Substitutions in a minibinder against a Chloroflexota cyclase

The target is a cyclase from Chloroflexota, or possibly one domain of it: MPYVLTQFSVKNFSQWKVVFDEFVPIRRHYSSKGARAFCVSNNPESVVVLTEFEDLERAIEMYASKDFKDAIQRAGVIGAPVVTLLKEVDRLSA

The starting binder has this sequence: SSAAEELRALLKRTSKMDAPARVKAIREFFDRNDSDEVKEVFAAYILRLRVKNAEKSGKPVTIDFSYIFYMIENKDRLLDAFQRVLEAEASN

Predicted complex (target, then binder):
């Protein structure tokens, strides 16, 4: 199952978080099964998101969409987010 | 839309053409169609090719969103990005 890791900085964490939460229906439309959001422990403006998708092609369509571009701008994302495509190789409870 | 479906079909049927001929065919489509929807379809196709090229070369698959936003602004930027990804494909 494809996962996408996104790493970026934001002007304001609360501003970004509102947009991230509002984007749930759009992520779902593009086959997302869910997302986990993190920040660097001592820097809440340094954000990492791990998003699970059923369909990598649908995920790519989301990242090329106007909805996504508008959301990134509204969210106050700074600079060029880095997106890394991941394959889950294991999941252990400890 | 029918324009987005036409573009998808055009991209598929031109996939075996040499790059200059393919770029010309796609440019002619964009002379007739310049909607946000067809630009998004084309951008997604270009990104899929970048992913495929990175996987073939064993490189990490990374995407720079500032480049996506730059290239989707207009058809000329999209066509330039397409030519570059085709050139990268040929060098593999």
């Amino acid at each position: 199952m494809p996962y996408v890791l996104t790493q970026f900085s934001v002007k304001n964490f609360s501003q970004w978080k509102v947009v991230f939460d509002e984007f749930v229906p759009i992520r779902r439309h593009y086959s997302s099964k869910g997302a986990r959001a993190f920040c660097v422990s001592n820097n809440p403006e340094s954000v990492v998101v791990l998003t699970e998708f059923e369909d990598l092609e649908r995920a790519i369509e989301m990242y090329a969409s106007k909805d996504f571009k508008d959301a990134i701008q509204r969210a106050g994302v700074i600079g060029a987010p880095v997106v890394t495509l991941l394959k889950e190789v294991d999941r252990l409870s400890a | 839309s029918s324009a987005a479906e036409e573009l998808r079909a055009l991209l598929k049927r031109t996939s075996k053409m040499d790059a200059p001929a393919r770029v010309k065919a796609i440019r002619e489509f964009f002379d007739r169609n310049d909607s946000d929807e067809v630009k998004e379809v084309f951008a997604a196709y270009i990104l899929r090719l970048r992913v495929k090229n990175a996987e073939k070369s064993g490189k990490p698959v990374t995407i720079d969103f500032s480049y996506i936003f730059y290239m989707i602004e207009n058809k000329d930027r999209l066509l330039d990005a397409f030519q570059r990804v085709l050139e990268a494909e040929a060098s593999n």

All structures and effects on binding described here are computed, and none has been tested by experiment.

The first mutant changes Glu40 to Arg in the binder's third helix, where the glutamate lies against target Ser65 and Lys66 and hydrogen-bonds to the Lys66 backbone. Were the binder to take on this substitution, the predicted result would be essentially unchanged binding. Arginine bonds instead to the backbone of target Ala64 and Ser65, but brings its positive charge near target Lys69, and the effects may cancel. The starting design remains the incumbent, the best so far.

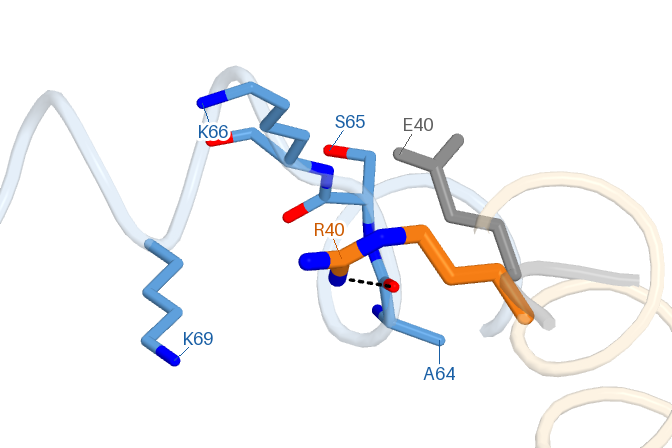
Glu40 to Arg beside target Ala64, Ser65, Lys66 and Lys69, with the old side chain gray, the new one orange and target residues blue. The close-ups each come from a single predicted structure, whose polar contacts are dashed; a bond that most other predictions lack is treated as absent in the text.

The next mutant combines Ile63 to Val with Ser66 to Asn. Ile63, on the binder's strand, packs against target Val83 and pairs with its backbone, while Ser66, in the fourth helix, grazes target Ala80. This form is predicted to grip the target less tightly and is dropped. Asn66 rests on Ala80, but the shorter valine keeps only the backbone bond, and binder Glu73 loses its salt bridge to target Lys69. Either loss may contribute.

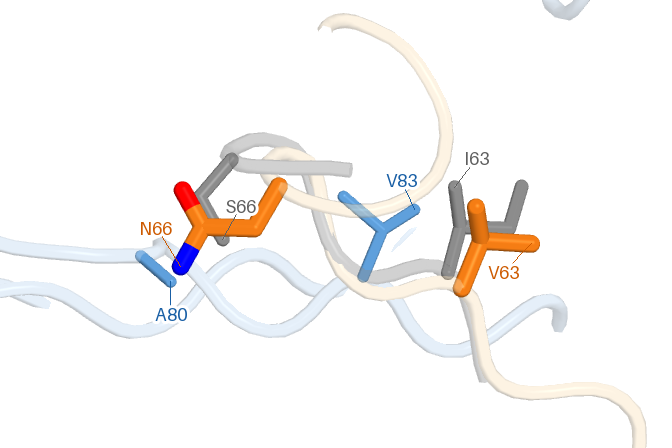
Ile63 to Val and Ser66 to Asn, with target Ala80 and Val83.

Arg48 to Lys comes with Val61 to Pro. The arginine, in the third helix, touches target Glu57 and Ile60, and the valine, in the loop before the strand, touches target Leu85. In the model, the pair appears to boost binding, and this mutant becomes the incumbent. Lys48 adds a salt bridge to target Glu61. Backbone hydrogen bonds form from Pro61 to Leu85 and from binder Phe65 to target Pro81, and binder Thr62 meets target Val82. Charge pairing and a stiffer loop are both plausible causes, but their shares cannot be separated.

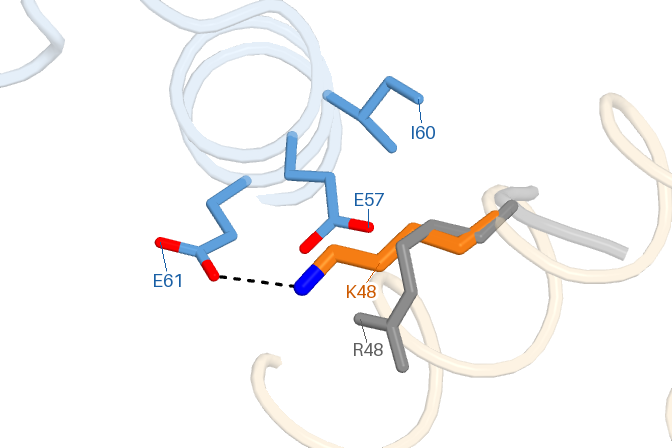
Arg48 to Lys, with target Glu57, Ile60 and Glu61.

Phe65 to Ala and Phe69 to Ile alter the fourth helix. Phe65 sits among target Tyr63, Phe68, Ile72, Pro81 and Val83, and Phe69 leans on target Lys69 and Ile72. This binder is predicted to bind far more weakly than the incumbent and is discarded. No reliable pose emerges, probably because the smaller side chains leave a hydrophobic patch unfilled.

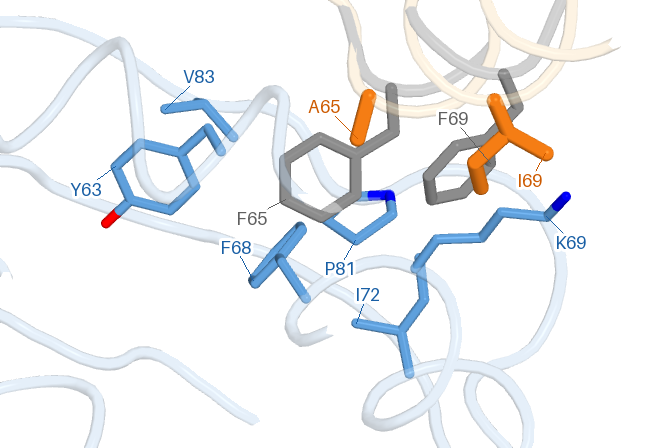
Phe65 to Ala and Phe69 to Ile, with target Tyr63, Phe68, Lys69, Ile72, Pro81 and Val83.

Another mutant changes Asp36 to Trp and Phe69 to Trp. Asp36, early in the third helix, only brushes target Lys66, while Phe69 contacts target Lys69 and Ile72. In models of the complex, this variant binds less favorably and is not kept. Trp36 bonds to the backbone of target Ala64 and Trp69 to that of Tyr63, but the pose shifts and binder Lys48 loses its packing on target Ile60 and Glu61. The larger rings may gain their contacts by displacing the binder.

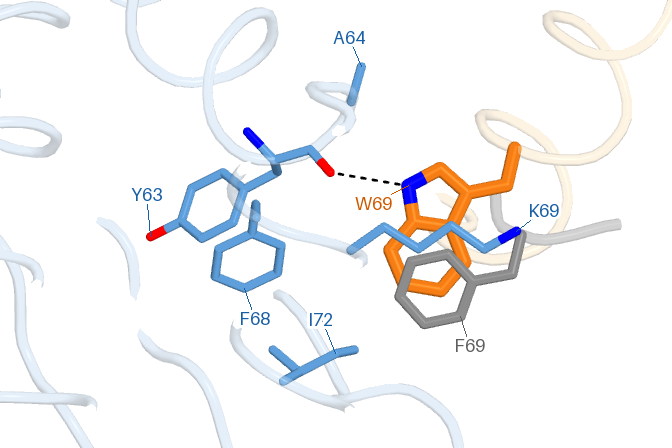
Phe69 to Trp, with target Tyr63, Ala64, Phe68, Lys69 and Ile72.

Asp36 to Tyr revisits the position near target Lys66, together with Lys52 to Glu at a third-helix site with no steady target contact. In a word, the prediction is worse, so the incumbent stands. Tyr36 packs on Lys66 while binder Glu40 ceases to, and Glu52 makes no lasting contact. Binder Lys48 gains a salt bridge to target Glu57 but loses packing on Ile60 and Glu61, perhaps a poor exchange.

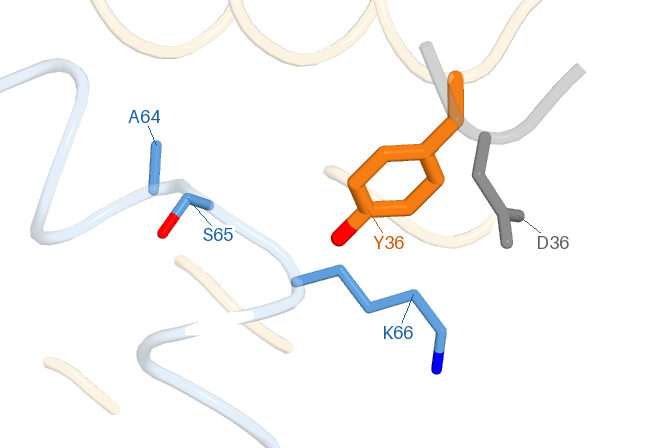
Asp36 to Tyr, with target Ala64, Ser65 and Lys66.

Arg8 to Lys is paired with Asp64 to Ser. Arg8, in the first helix, has no consistent contact with the target, and Asp64, on the strand, skims target Ala80, Pro81 and Val82. With both substitutions, the expected result is improved binding, and the mutant becomes the incumbent. Lys8 also lacks steady contact and Ser64 only skims Pro81 and Val82, so the contacts do not explain the gain.

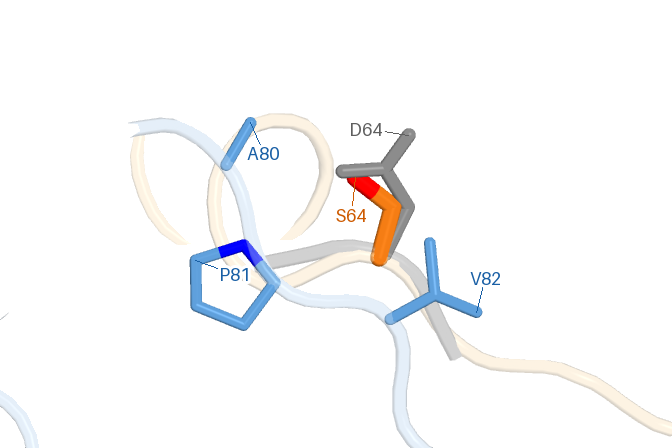
Asp64 to Ser, with target Ala80, Pro81 and Val82.

Ile72 to Glu changes a fourth-helix residue of the binder that lightly touches target Ala64. The glutamate form is predicted to hold the target less tightly and is set aside. It makes a salt bridge with target Lys69, but binder Phe65 loses its backbone bond to target Pro81, Phe69 leaves target Phe68, and Thr62 leaves target Val82. The new ion pair apparently fails to repay the disturbance around it.

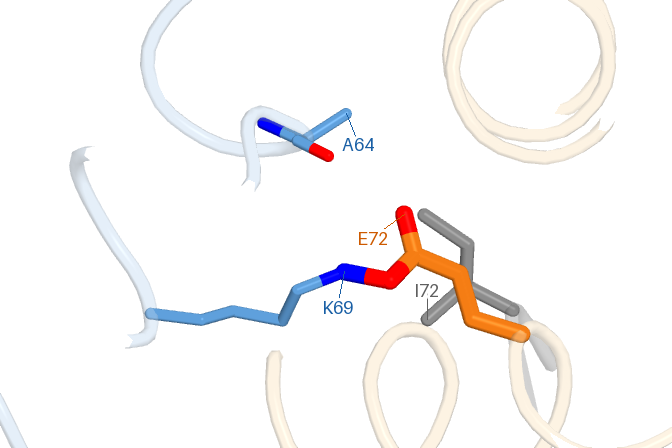
Ile72 to Glu, with target Ala64 and Lys69.

Val51 to Ile, in the third helix, and Pro61 to Tyr, in the loop, enlarge residues that both rest on target Leu85. The computed effect is to compromise binding severely, and neither is retained. Both still touch Leu85, and Ile51 reaches target Ile60, while binder Lys48 loses packing on target Glu61. Crowding is possible, though these modest contact changes hardly account for so large a loss.

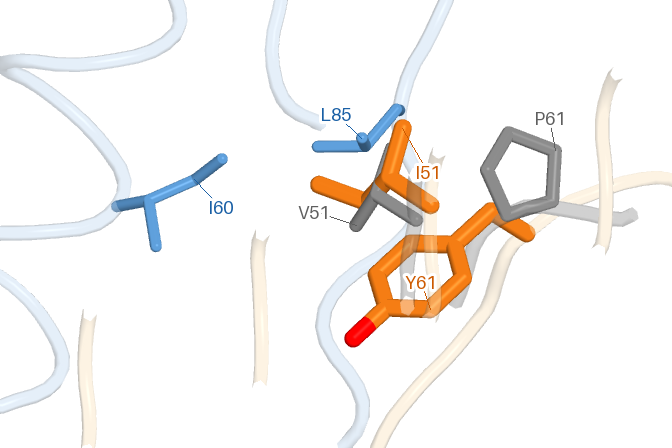
Pro61 to Tyr and Val51 to Ile, with target Ile60 and Leu85.

Glu40 to Val accompanies Leu47 to Phe, both in the third helix. Glu40 holds target Ser65 and Lys66, and Leu47 lies on target Ile60. This binder is predicted to bind much more weakly than the incumbent and is rejected. Val40 moves to target Glu61 and Ala64, with no side-chain group able to hydrogen-bond. Phe47 stays on Ile60, but binder Lys48 trades its Glu61 salt bridge for one with Glu57, suggesting that the helix sits differently.

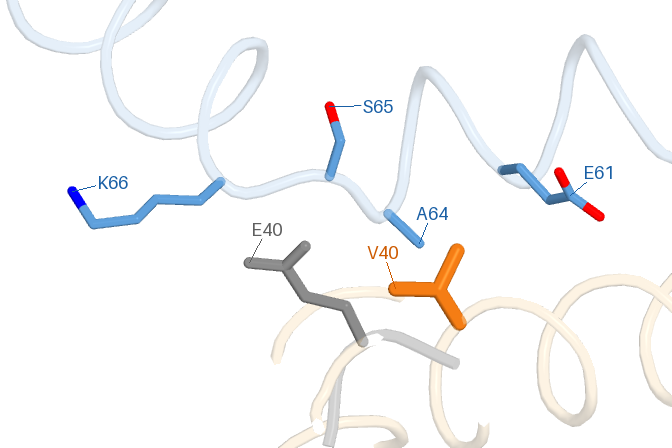
Glu40 to Val, with target Glu61, Ala64, Ser65 and Lys66.

Asp36 to Tyr returns, now with Ala44 to Lys. The aspartate grazes target Lys66, and the alanine, midway along the third helix, fits against target Glu61. The modeled variant binds far less favorably and is dropped. It has no credible pose. Since an earlier Tyr36 mutant still docks, suspicion falls on the lysine, which may lack room despite its complementary charge.

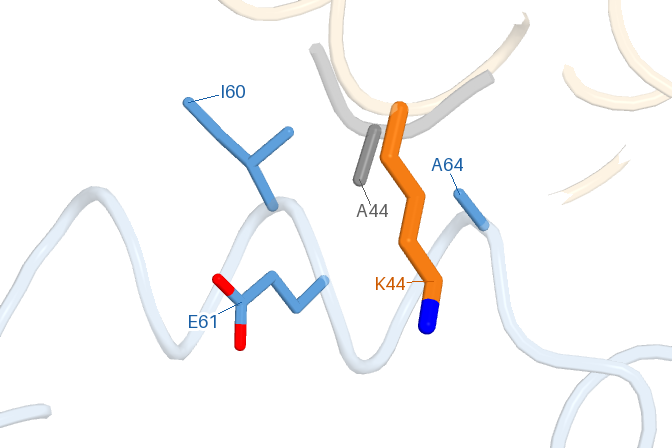
Ala44 to Lys, with target Ile60, Glu61 and Ala64.

Glu40 to His is combined with Lys48 to Pro. Glu40 bonds to the backbone of target Lys66, and Lys48 spans target Glu57, Ile60 and Glu61. The predicted verdict is much worse, leaving the incumbent in place. His40 bonds to the target backbone from Ala64 to Lys66, but Pro48 gives up the Glu61 salt bridge. Proline also lacks the amide hydrogen a helix needs and may distort this one.

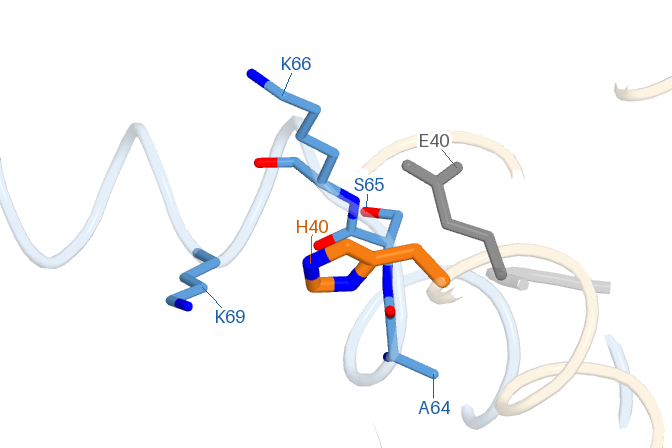
Glu40 to His, with target Ala64, Ser65, Lys66 and Lys69.

Ala44 to Asn and Ile63 to His replace the alanine against target Glu61 and the isoleucine that here touches target Ile60 and pairs with Val83. Were the binder to adopt both, a large loss of binding would be expected, so neither is kept. The model finds no dependable pose. Asparagine may crowd the helix contact, and histidine may be too polar for its greasy neighbors.

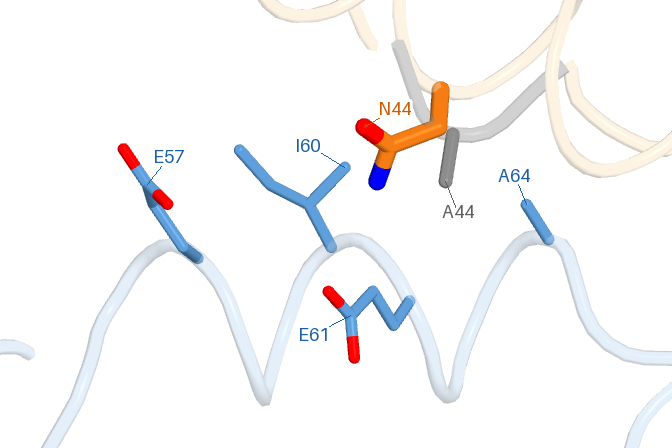
Ala44 to Asn, with target Glu57, Ile60, Glu61 and Ala64.

Lys48 to His comes with Ser66 to Ile. The lysine packs on target Glu57 and Ile60 and pairs with Glu61, while the serine barely reaches target Ala80. This form is predicted to grip far less tightly and is discarded. Ile66 packs on Ala80, but His48 retains only a faint touch on Ile60. Shorter and mostly uncharged, histidine is probably a poor stand-in for lysine here.

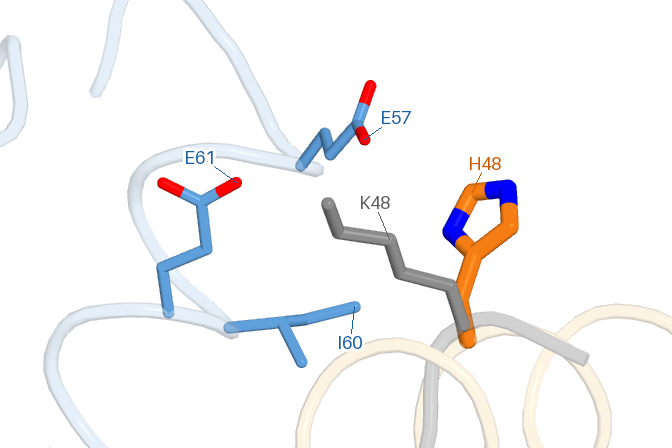
Lys48 to His, with target Glu57, Ile60 and Glu61.

Phe69 to Arg, made alone, replaces a ring lying on target Phe68 and Lys69. By computation it appears to compromise binding badly, and the phenylalanine stays. Arginine bonds to the backbone of target Ala64 but leaves Phe68, and binder Lys48 switches from target Glu61 to Glu57. Together with the isoleucine and tryptophan mutants, this suggests a preference for a nonpolar ring of phenylalanine's size.

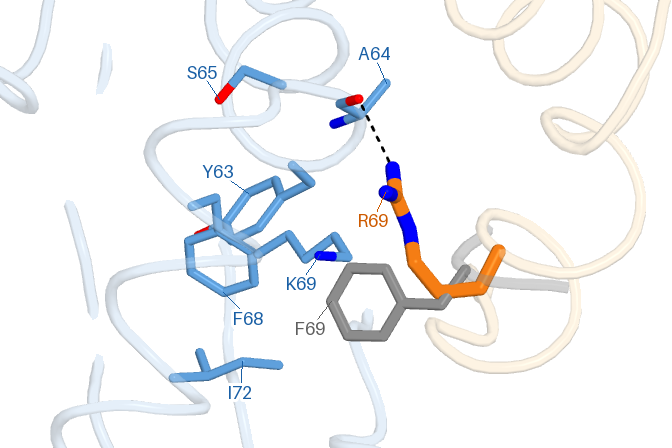
Phe69 to Arg, with target Tyr63, Ala64, Ser65, Phe68, Lys69 and Ile72.

Asn92 to Gln alters the binder's C-terminal residue, which has no steady contact with the target. This binder is predicted to bind more strongly than the incumbent and replaces it. The glutamine makes no lasting contact either, so the interface offers no explanation.

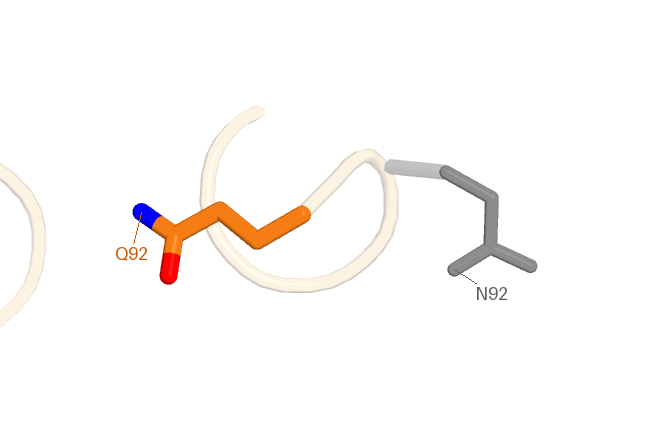
Asn92 to Gln, with the old binder laid onto the new pose and no target residue close enough to draw.

The best design carries Arg8 to Lys, Arg48 to Lys, Val61 to Pro, Asp64 to Ser and Asn92 to Gln. It has a confidently modeled interface and is predicted to bind far better than the starting binder.

Its sequence is: SSAAEELKALLKRTSKMDAPARVKAIREFFDRNDSDEVKEVFAAYILKLRVKNAEKSGKPPTISFSYIFYMIENKDRLLDAFQRVLEAEASQ

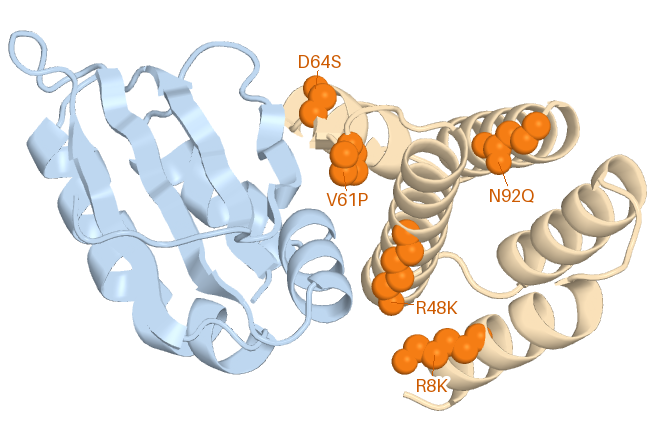
The whole final complex, with the target pale blue, the binder pale orange and side chains that differ from the start as orange spheres.

Against this target, the predictions favor phenylalanines at binder positions 65 and 69 covering the patch around target Phe68, Ile72, Pro81 and Val83, with binder Glu73 beside them pairing with target Lys69. They favor backbone bonds from binder Pro61, Ile63 and Phe65 to target Leu85, Val83 and Pro81, supported by nonpolar packing from binder Val51 and Ile63. Along the third helix, they favor a small residue at 44, leucine at 47 against target Ile60, and a long, positive side chain at 48 reaching target Glu61. Position 40 accepts glutamate or arginine, both able to bond to the target backbone.

The predictions disfavor replacing either phenylalanine, putting glutamate at binder position 72, adding bulk at 36, 44, 47, 51 or 61, and placing proline or histidine at 48, although most of this evidence comes from paired substitutions. A new hydrogen bond or salt bridge seldom appears worthwhile when it costs existing packing.